# A nanobody against UPF0251 protein SAMN02745165_02399

A glutamate projects from a helix of the bacterial UPF0251 protein SAMN02745165_02399, and the starting nanobody surrounds it with both polar and aliphatic side chains. Every structure and binding effect described here is a computed prediction, with nothing measured at the bench.

Target sequence: MSPRPKKLRNCCPSRQPEDLVFKPAGTPMSKLEILSLAVDELEAISLCDGEGLTQQEAGEKMGISRGTVQRLVTNGRRKIVEAILQGKALEIHIPETDADEEPGC

Starting nanobody, numbered sequentially rather than by an antibody scheme: QLQLVESGGGLVQAGGSLRLSCTASGSAANMGWFRQGPGKEREFVASINVVLGWTYYADSVKGRFTISRDNAKNTLYLQMNSLKSEDTAVYYCAAVRILGNRLTVRHWGKGTRVTVSS

Structure prediction before any mutation:
């Protein structure tokens, strides 16, 4: 039986993010290699690993294919593990908000 | 097919408030508001990502506008306070996604006009 995802509240969470950095304690950023975790990688991991959704279900929520979810999860997990094991900084930047349209469909 | 229907636009005096609504006909976890003022390109106003619990605002509206979403009603809101004449625009609801680290519009609504008079 798959784990049940945590239900979202009727009112949306409200936090305006800043760039996030996770790093080894006691080492300044200037001495660390930096891995950039993309926001879509974080979204995919949050849905699949945090909420327990299938890759198909995550893709439906994100508006992307299951195959794209698989790539995002694989890449994001690798970056997280690498940062922890090799003592690197993991950065997540605020998304760019310039409006680009995708073709319909 | 995702459909977006905006409402709540109108004429309002500077300093006033207005709340826009957008009802979606399908599933979209990430939604936002864009606007196009006279003679300007369409520009980002605000978006909400319910997966990560994040909201994003253009600098020009921070502190005055609040985006929110009622997931049970599948309805997106934009509360606009302390309105200025430069807020005059057609406001578009949008379903969005993040690709890499860039916000991308999936579907546009038809827009609702907001006119702020001095």
């Amino acid at each position: 039986m798959s784990p049940r995802p945590k239900k979202l509240r009727n009112c949306c969470p409200s936090r305006q993010p800043e760039d996030l950095v996770f790093k080894p304690a006691g080492t300044p950023m200037s001495k660390l290699e930096i891995l950039s975790l993309a926001v879509d990688e974080l979204e995919a991991i949050s849905l699949c690993d945090g909420e327990g959704l299938t890759q198909q279900e995550a893709g439906e929520k994100m508006g992307i294919s299951r195959g794209t979810v698989q790539r995002l999860v694989t890449n994001g997990r690798r970056k997280i593990v690498e940062a922890i094991l090799q003592g690197k900084a993991l950065e997540i930047h605020i998304p760019e908000t310039d409006a680009d349209e995708e073709p319909g469909c | 097919q995702l459909q977006l229907v905006e409402s709540g636009g109108g004429l309002v005096q500077a300093g006033g408030s207005l709340r826009l609504s957008c009802t979606a006909s399908g599933s979209a976890a990430n939604m936002g508001w864009f606007r196009q003022g006279p003679g300007k390109e369409r520009e980002f106003v605000a978006s909400i990502n319910v997966v990560l619990g994040w909201t994003y605002y253009a600098d020009s509206v921070k502190g005055r506008f609040t985006i929110s979403r009622d997931n049970a009603k599948n309805t997106l809101y934009l509360q606009m306070n302390s309105l200025k004449s430069e807020d005059t625009a057609v406001y578009y609801c949008a379903a969005v996604r993040i690709l890499g680290n860039r916000l991308t519009v999936r579907h546009w609504g038809k827009g609702t006009r907001v006119t702020v008079s001095s």

That glutamate, target Glu43, accepts hydrogen bonds from binder Asn30 and Asn49, with Val51 and Leu52 resting against it. The binder's long CDR3 loop runs alongside the target's acidic tail. Each candidate is built on, and compared with, the best design so far, the parent sequence.

## Around target Glu43 and Asp40

Here Asn49Ser raises predicted binding and is carried forward. Serine keeps the hydrogen bond to target Glu43 with a shorter reach, and the nanobody resettles. Binder Ser27 and Arg106 now bond to target Lys61 and Ala29 meets target Met62, although some tail contacts go. The smaller donor probably allows a better seat.

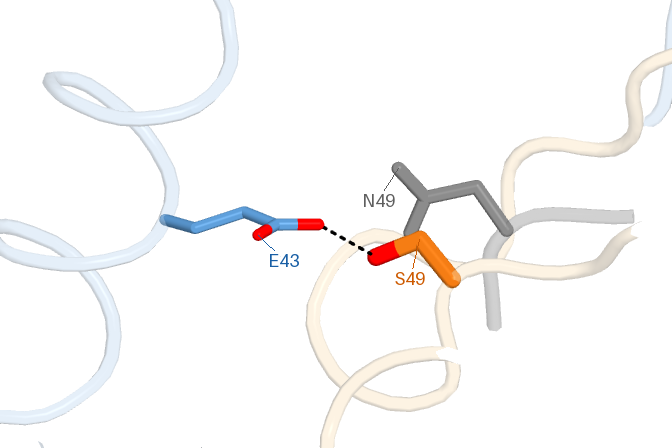
Asn49Ser beside target Glu43, with the old side chain gray, the new one orange and the target blue. These views use one predicted model apiece and draw its polar contacts as dashes; the description keeps to bonds found in a majority of the models.

The binder bearing Gly100Asp is predicted to engage the target more tightly than the parent sequence, and replaces it. The backbone bond to target Asp40 survives, and the new carboxylate pairs with target Arg71. As the binder shifts, its Leu99 settles onto target Thr68 and Leu72. These gains apparently outweigh the like charge of nearby Asp40.

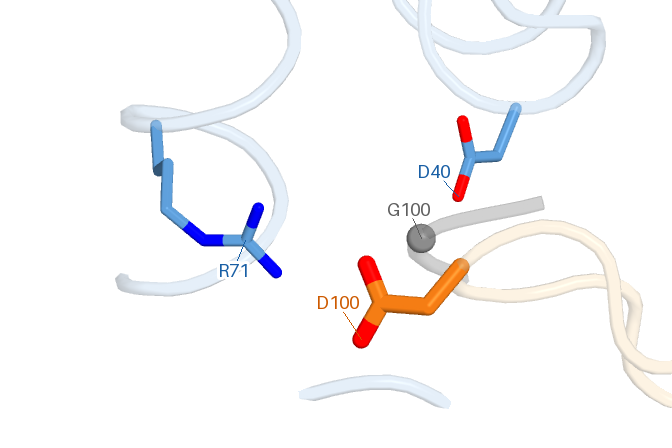
Gly100Asp with target Asp40 and Arg71.

When you put Leu99Lys into the binder, modelled affinity falls, so leucine stays. Lysine leaves target Thr68 and Leu72 and only grazes Asp40. The altered pose gains tail contacts but loses the backbone bond from binder Asp100 to target Asp40. A charge seems poorly suited to the surface that leucine covers.

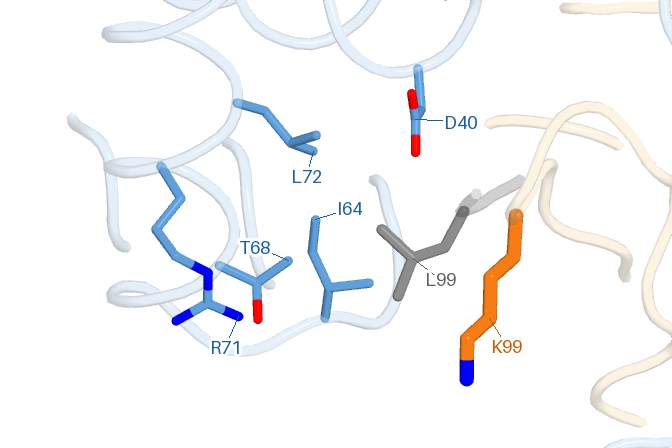
Leu99Lys among target Asp40, Ile64, Thr68, Arg71 and Leu72.

## The Leu20 patch and the target's tail

In our computational screen, Val96Leu + Asn101Gly is predicted to strengthen binding, and both are kept. Binder Leu96 just reaches target Met62, where valine had no stable contact. Gly101 gives up asparagine's packing against target Pro95, and the pose adjusts. Glycine may relax the loop, but these light contacts explain little, and neither substitution is tested alone.

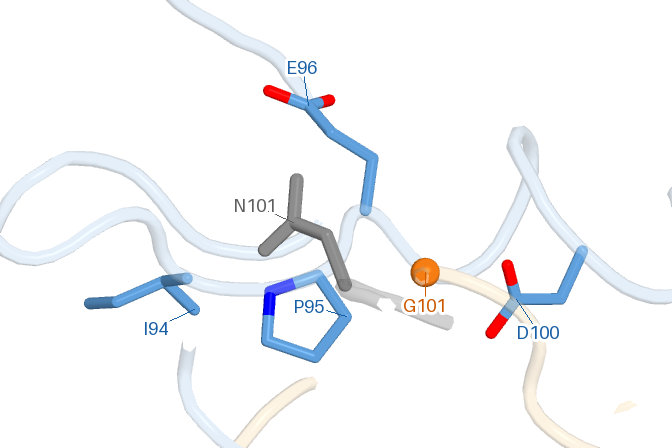
Asn101Gly with target Ile94, Pro95, Glu96 and Asp100.

Here Trp54Leu keeps predicted binding about steady and is not adopted. Tryptophan spans target Leu20, Val39 and Ile92, whereas leucine retains only Leu20. Binder Ile98 takes up the contact with Val39, which may be why the large ring is dispensable.

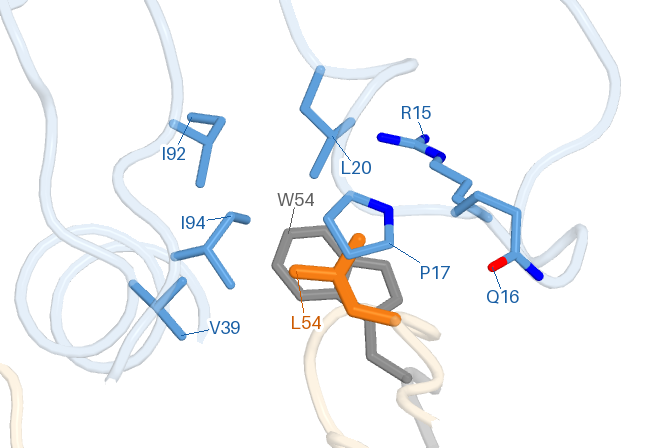
Trp54Leu with target residues including Leu20, Val39 and Ile92.

The binder bearing Val51Arg + Trp54Ala + Asp100Tyr is expected to bind far less tightly than the parent sequence. It cannot be placed reliably, so we can reason only from the old contacts. Arginine replaces a compact residue against target Glu43 and Leu47, alanine strips most of the cover from target Leu20, and tyrosine cannot form the salt bridge to target Arg71. Any of these could contribute.

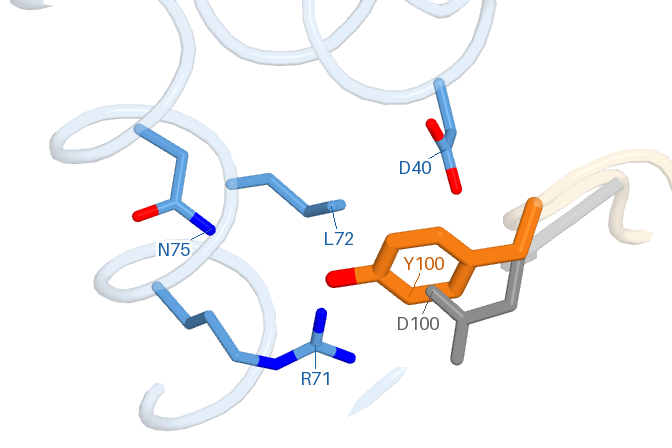
Asp100Tyr laid onto the earlier pose, with target Asp40, Arg71, Leu72 and Asn75.

When you put Ala28Pro + Trp54Leu + Leu103Ile into the binder, predicted affinity rises, and all three enter the parent sequence. Leu103 merely brushed target Glu101, but Ile103 lies along target Pro95, Glu96 and Thr97 and pairs its backbone with Glu96. Pro28, like alanine, hardly meets target Lys61, while Leu54 rests on target Arg15 and Leu20. Since Trp54Leu alone is neutral, the tail contact is a plausible cause, though it is not separated from any stiffening by proline.

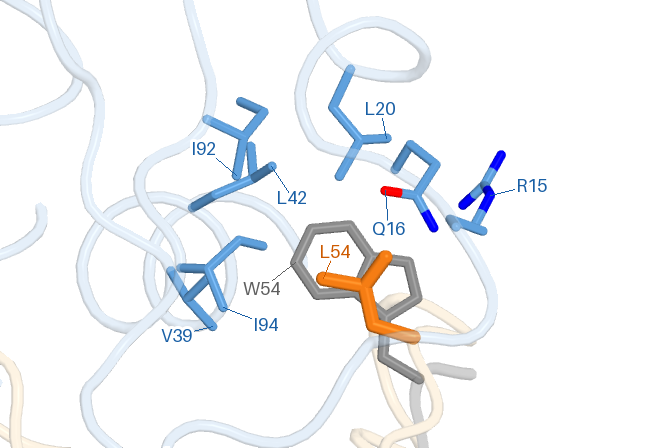
Trp54Leu with target residues including Arg15, Leu20, Val39 and Ile92.

## The helix face and the turn at target Gly63

Our screen predicts that Leu52Lys + Asp100His weakens binding. Lysine abandons leucine's packing against target Leu42 and Glu43. Histidine preserves the backbone bond to target Asp40 but loses the salt bridge to Arg71, and the binder moves. Both substitutions remove an interaction, so the cost cannot be assigned to either.

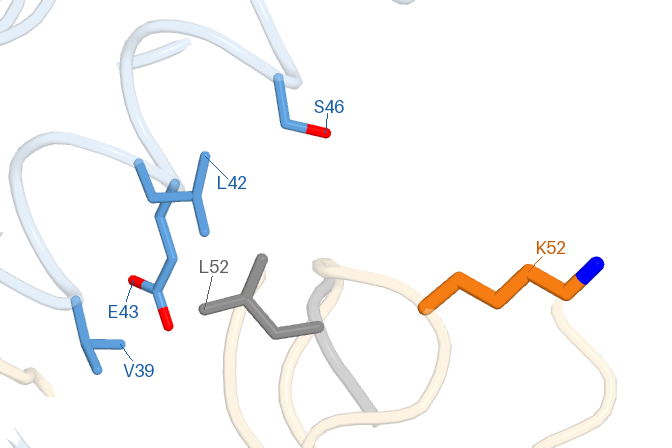
Leu52Lys with target Val39, Leu42, Glu43 and Ser46.

Here Thr104Lys + Arg106His lowers computed binding. Position 104 is peripheral either way, trading faint contact with target Asp100 and Glu102 for faint contact with Met1. Binder Arg106, however, donates hydrogen bonds to the backbone of target Glu60 and Lys61 and lies against Gly63. Histidine only skims Gly63, making it the likelier source of the loss.

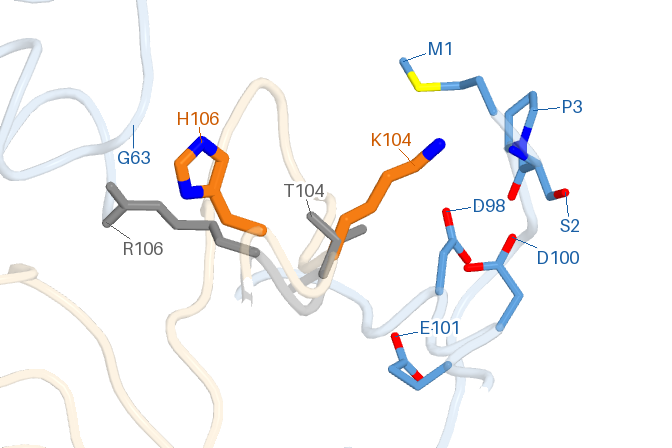
Thr104Lys + Arg106His with target residues including Met1, Gly63 and Asp100.

The binder bearing Arg106Asp is modelled as holding the target less tightly than the parent sequence does. This candidate isolates position 106: the bonds to target Glu60 and Lys61 disappear, with no contact changes elsewhere. Carbonyls at the end of a helix suit a long, positive donor, and aspartate is short, negative and unable to donate.

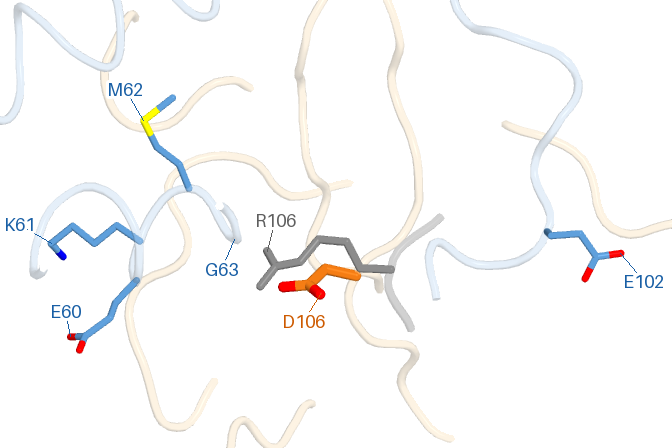
Arg106Asp with target Glu60, Lys61, Met62, Gly63 and Glu102.

When you put Asp100Glu + Gly101Asn + Arg106Leu into the binder, predicted affinity drops. Glutamate keeps the links to target Asp40 and Arg71, and asparagine adds a hydrogen bond to target His93 while still pairing with Glu96. Leucine cannot bond to target Glu60 and Lys61, and binder Arg97 loses its bond to target Gly63. Losses at this turn would fit the other replacements of Arg106, though the accompanying substitutions may contribute.

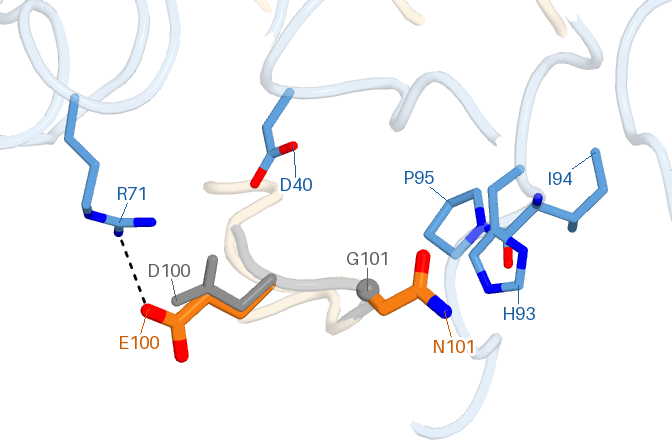
Asp100Glu + Gly101Asn with target Asp40, Arg71, His93, Ile94 and Pro95.

In the computational screen, Gly53Ala + Tyr56Asp is predicted to weaken binding. Alanine loses glycine's marginal contact with target Arg15. Aspartate gives up the aromatic packing on target Ile94 and scarcely reaches Leu8 and Arg9. The nanobody also shifts, breaking the bond between its Ser49 and target Glu43, so the cost may extend beyond the substituted positions.

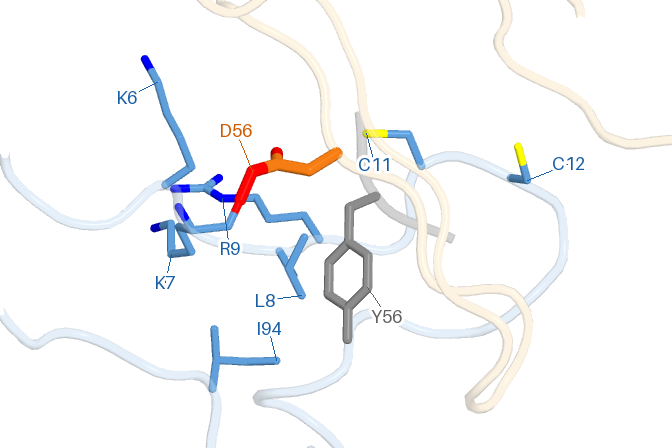
Tyr56Asp with target residues including Leu8, Arg9 and Ile94.

Here Arg97Asn lowers predicted binding. Asparagine still bonds to the backbone of target Gly63, but lacks arginine's packing on target Ile64 and its salt bridge to Glu102. Binder Leu99 also leaves Ile64 as the pose changes. The hydrogen bond alone appears insufficient without arginine's length and charge.

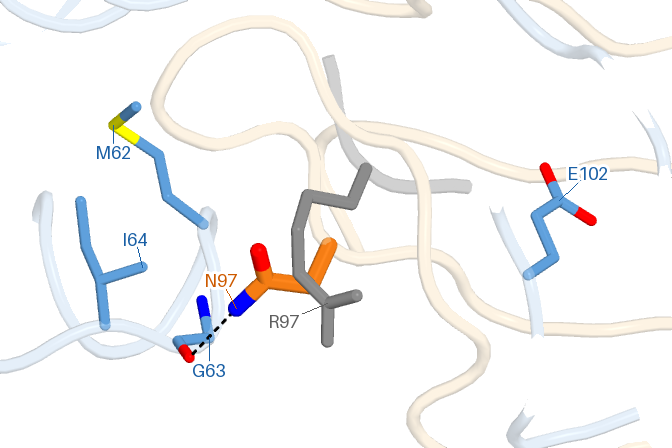
Arg97Asn with target Met62, Gly63, Ile64 and Glu102.

## Target Glu43 and the flanking hydrophobic surfaces

The binder bearing Ser49Pro is predicted to engage the target less tightly than the parent sequence. Proline has no donor for target Glu43 and may also distort the binder's strand. The nanobody repositions, losing packing against target Leu47, Met62 and Ala99.

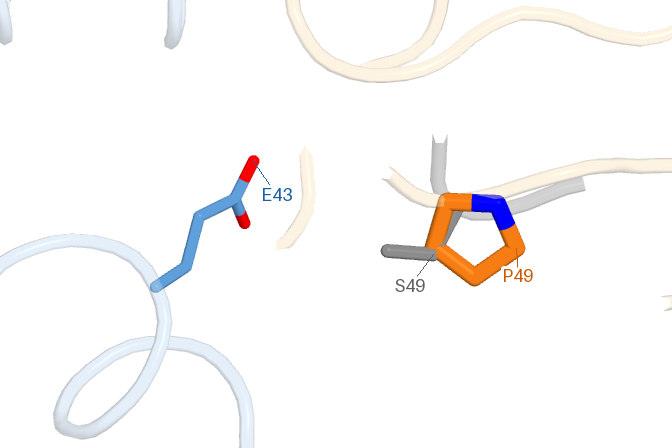
Ser49Pro beside target Glu43.

When you put Gly26Asp + Leu52Ser + Asp100Lys into the binder, expected affinity falls sharply, and no dependable pose emerges. In the parent sequence, Gly26 only brushes target Lys61, Leu52 covers target Leu42 and Glu43, and Asp100 pairs with target Arg71. Serine would shrink that cover, and lysine would bring a positive charge toward the arginine. Both are plausible liabilities, but neither is isolated.

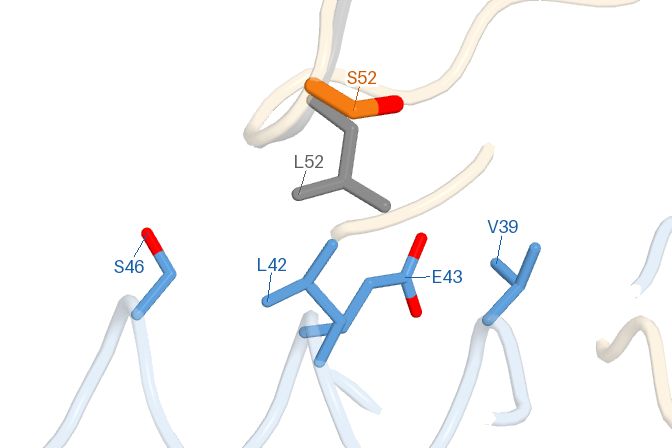
Leu52Ser laid onto the earlier pose, with target Val39, Leu42, Glu43 and Ser46.

Our screen predicts that Leu54Phe leaves binding essentially unchanged, and leucine is retained. Phenylalanine keeps target Leu20 while exchanging Arg15 for Pro17 and Val39. Taken with the tryptophan comparison, this suggests a forgiving patch that accepts hydrophobic side chains of several shapes.

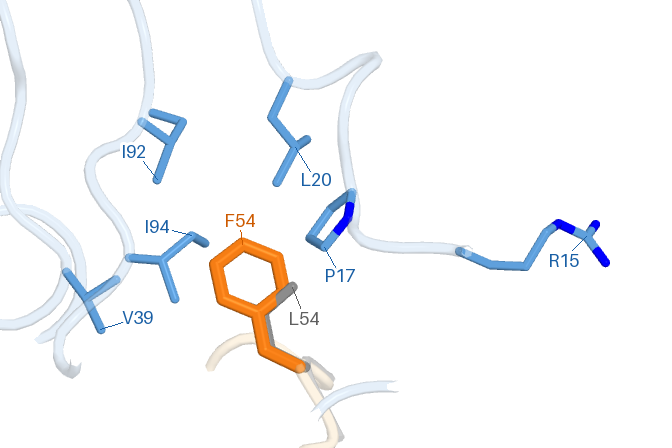
Leu54Phe with target residues including Arg15, Pro17, Leu20 and Val39.

Here Leu99Lys, now made in the current parent sequence, greatly lowers predicted binding. Leucine sits against target Ile64, Thr68 and Leu72, whereas lysine finds no lasting partner. The pose moves, and neighbouring binder Asp100 loses both its backbone bond to target Asp40 and its salt bridge to Arg71. Leucine probably positions this whole loop tip, and the wider disruption may explain why the penalty is larger than before.

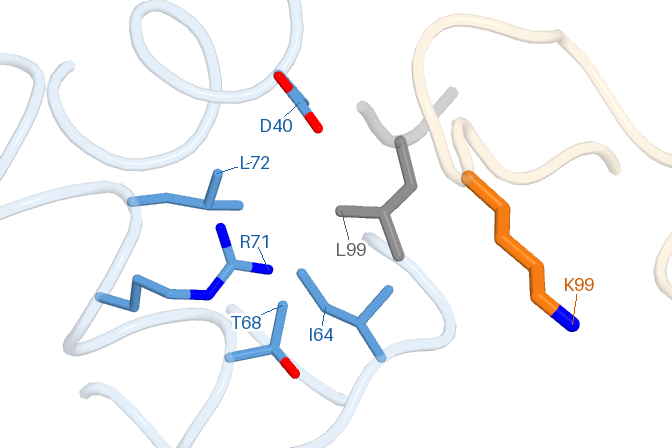
Leu99Lys with target Asp40, Ile64, Thr68, Arg71 and Leu72.

## The interface as a whole

The best design carries Ala28Pro + Asn49Ser + Trp54Leu + Val96Leu + Gly100Asp + Asn101Gly + Leu103Ile. It is predicted to bind far better than the starting nanobody, and its interface is modelled with confidence.

Final sequence: QLQLVESGGGLVQAGGSLRLSCTASGSPANMGWFRQGPGKEREFVASISVVLGLTYYADSVKGRFTISRDNAKNTLYLQMNSLKSEDTAVYYCAALRILDGRITVRHWGKGTRVTVSS

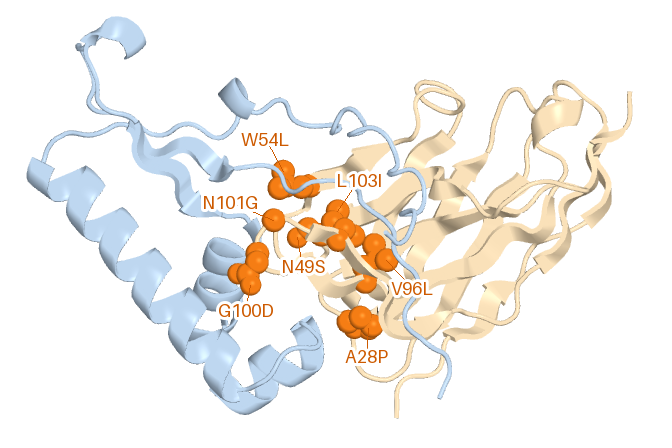
The final complex, with the target pale blue, the binder pale orange and side chains that differ from the start as orange spheres.

The predictions favor a hydrophobic residue and an acid side by side at the tip of CDR3: binder Leu99 against target Ile64, Thr68 and Leu72, and Asp100 facing target Arg71. They also favor arginines at binder positions 97 and 106, long enough to bond to the target backbone around Glu60 to Gly63 while packing against that turn. Along the target's tail, binder Gly101, Ile103 and Val105 pair backbone to backbone, although their individual contributions remain unresolved.

At target Glu43, the preferred arrangement is a small donor, serine, at binder position 49, with aliphatic Val51 and Leu52 on the same helix. Position 54 accepts leucine, phenylalanine or tryptophan over target Leu20. Support for keeping binder Val51, Leu52 and Tyr56 comes only from combined substitutions.

What the predictions discourage most clearly is lysine at binder position 99, proline at 49 and shorter replacements for either arginine. Every candidate that removes the acid at binder position 100 also fares worse, though always alongside other substitutions.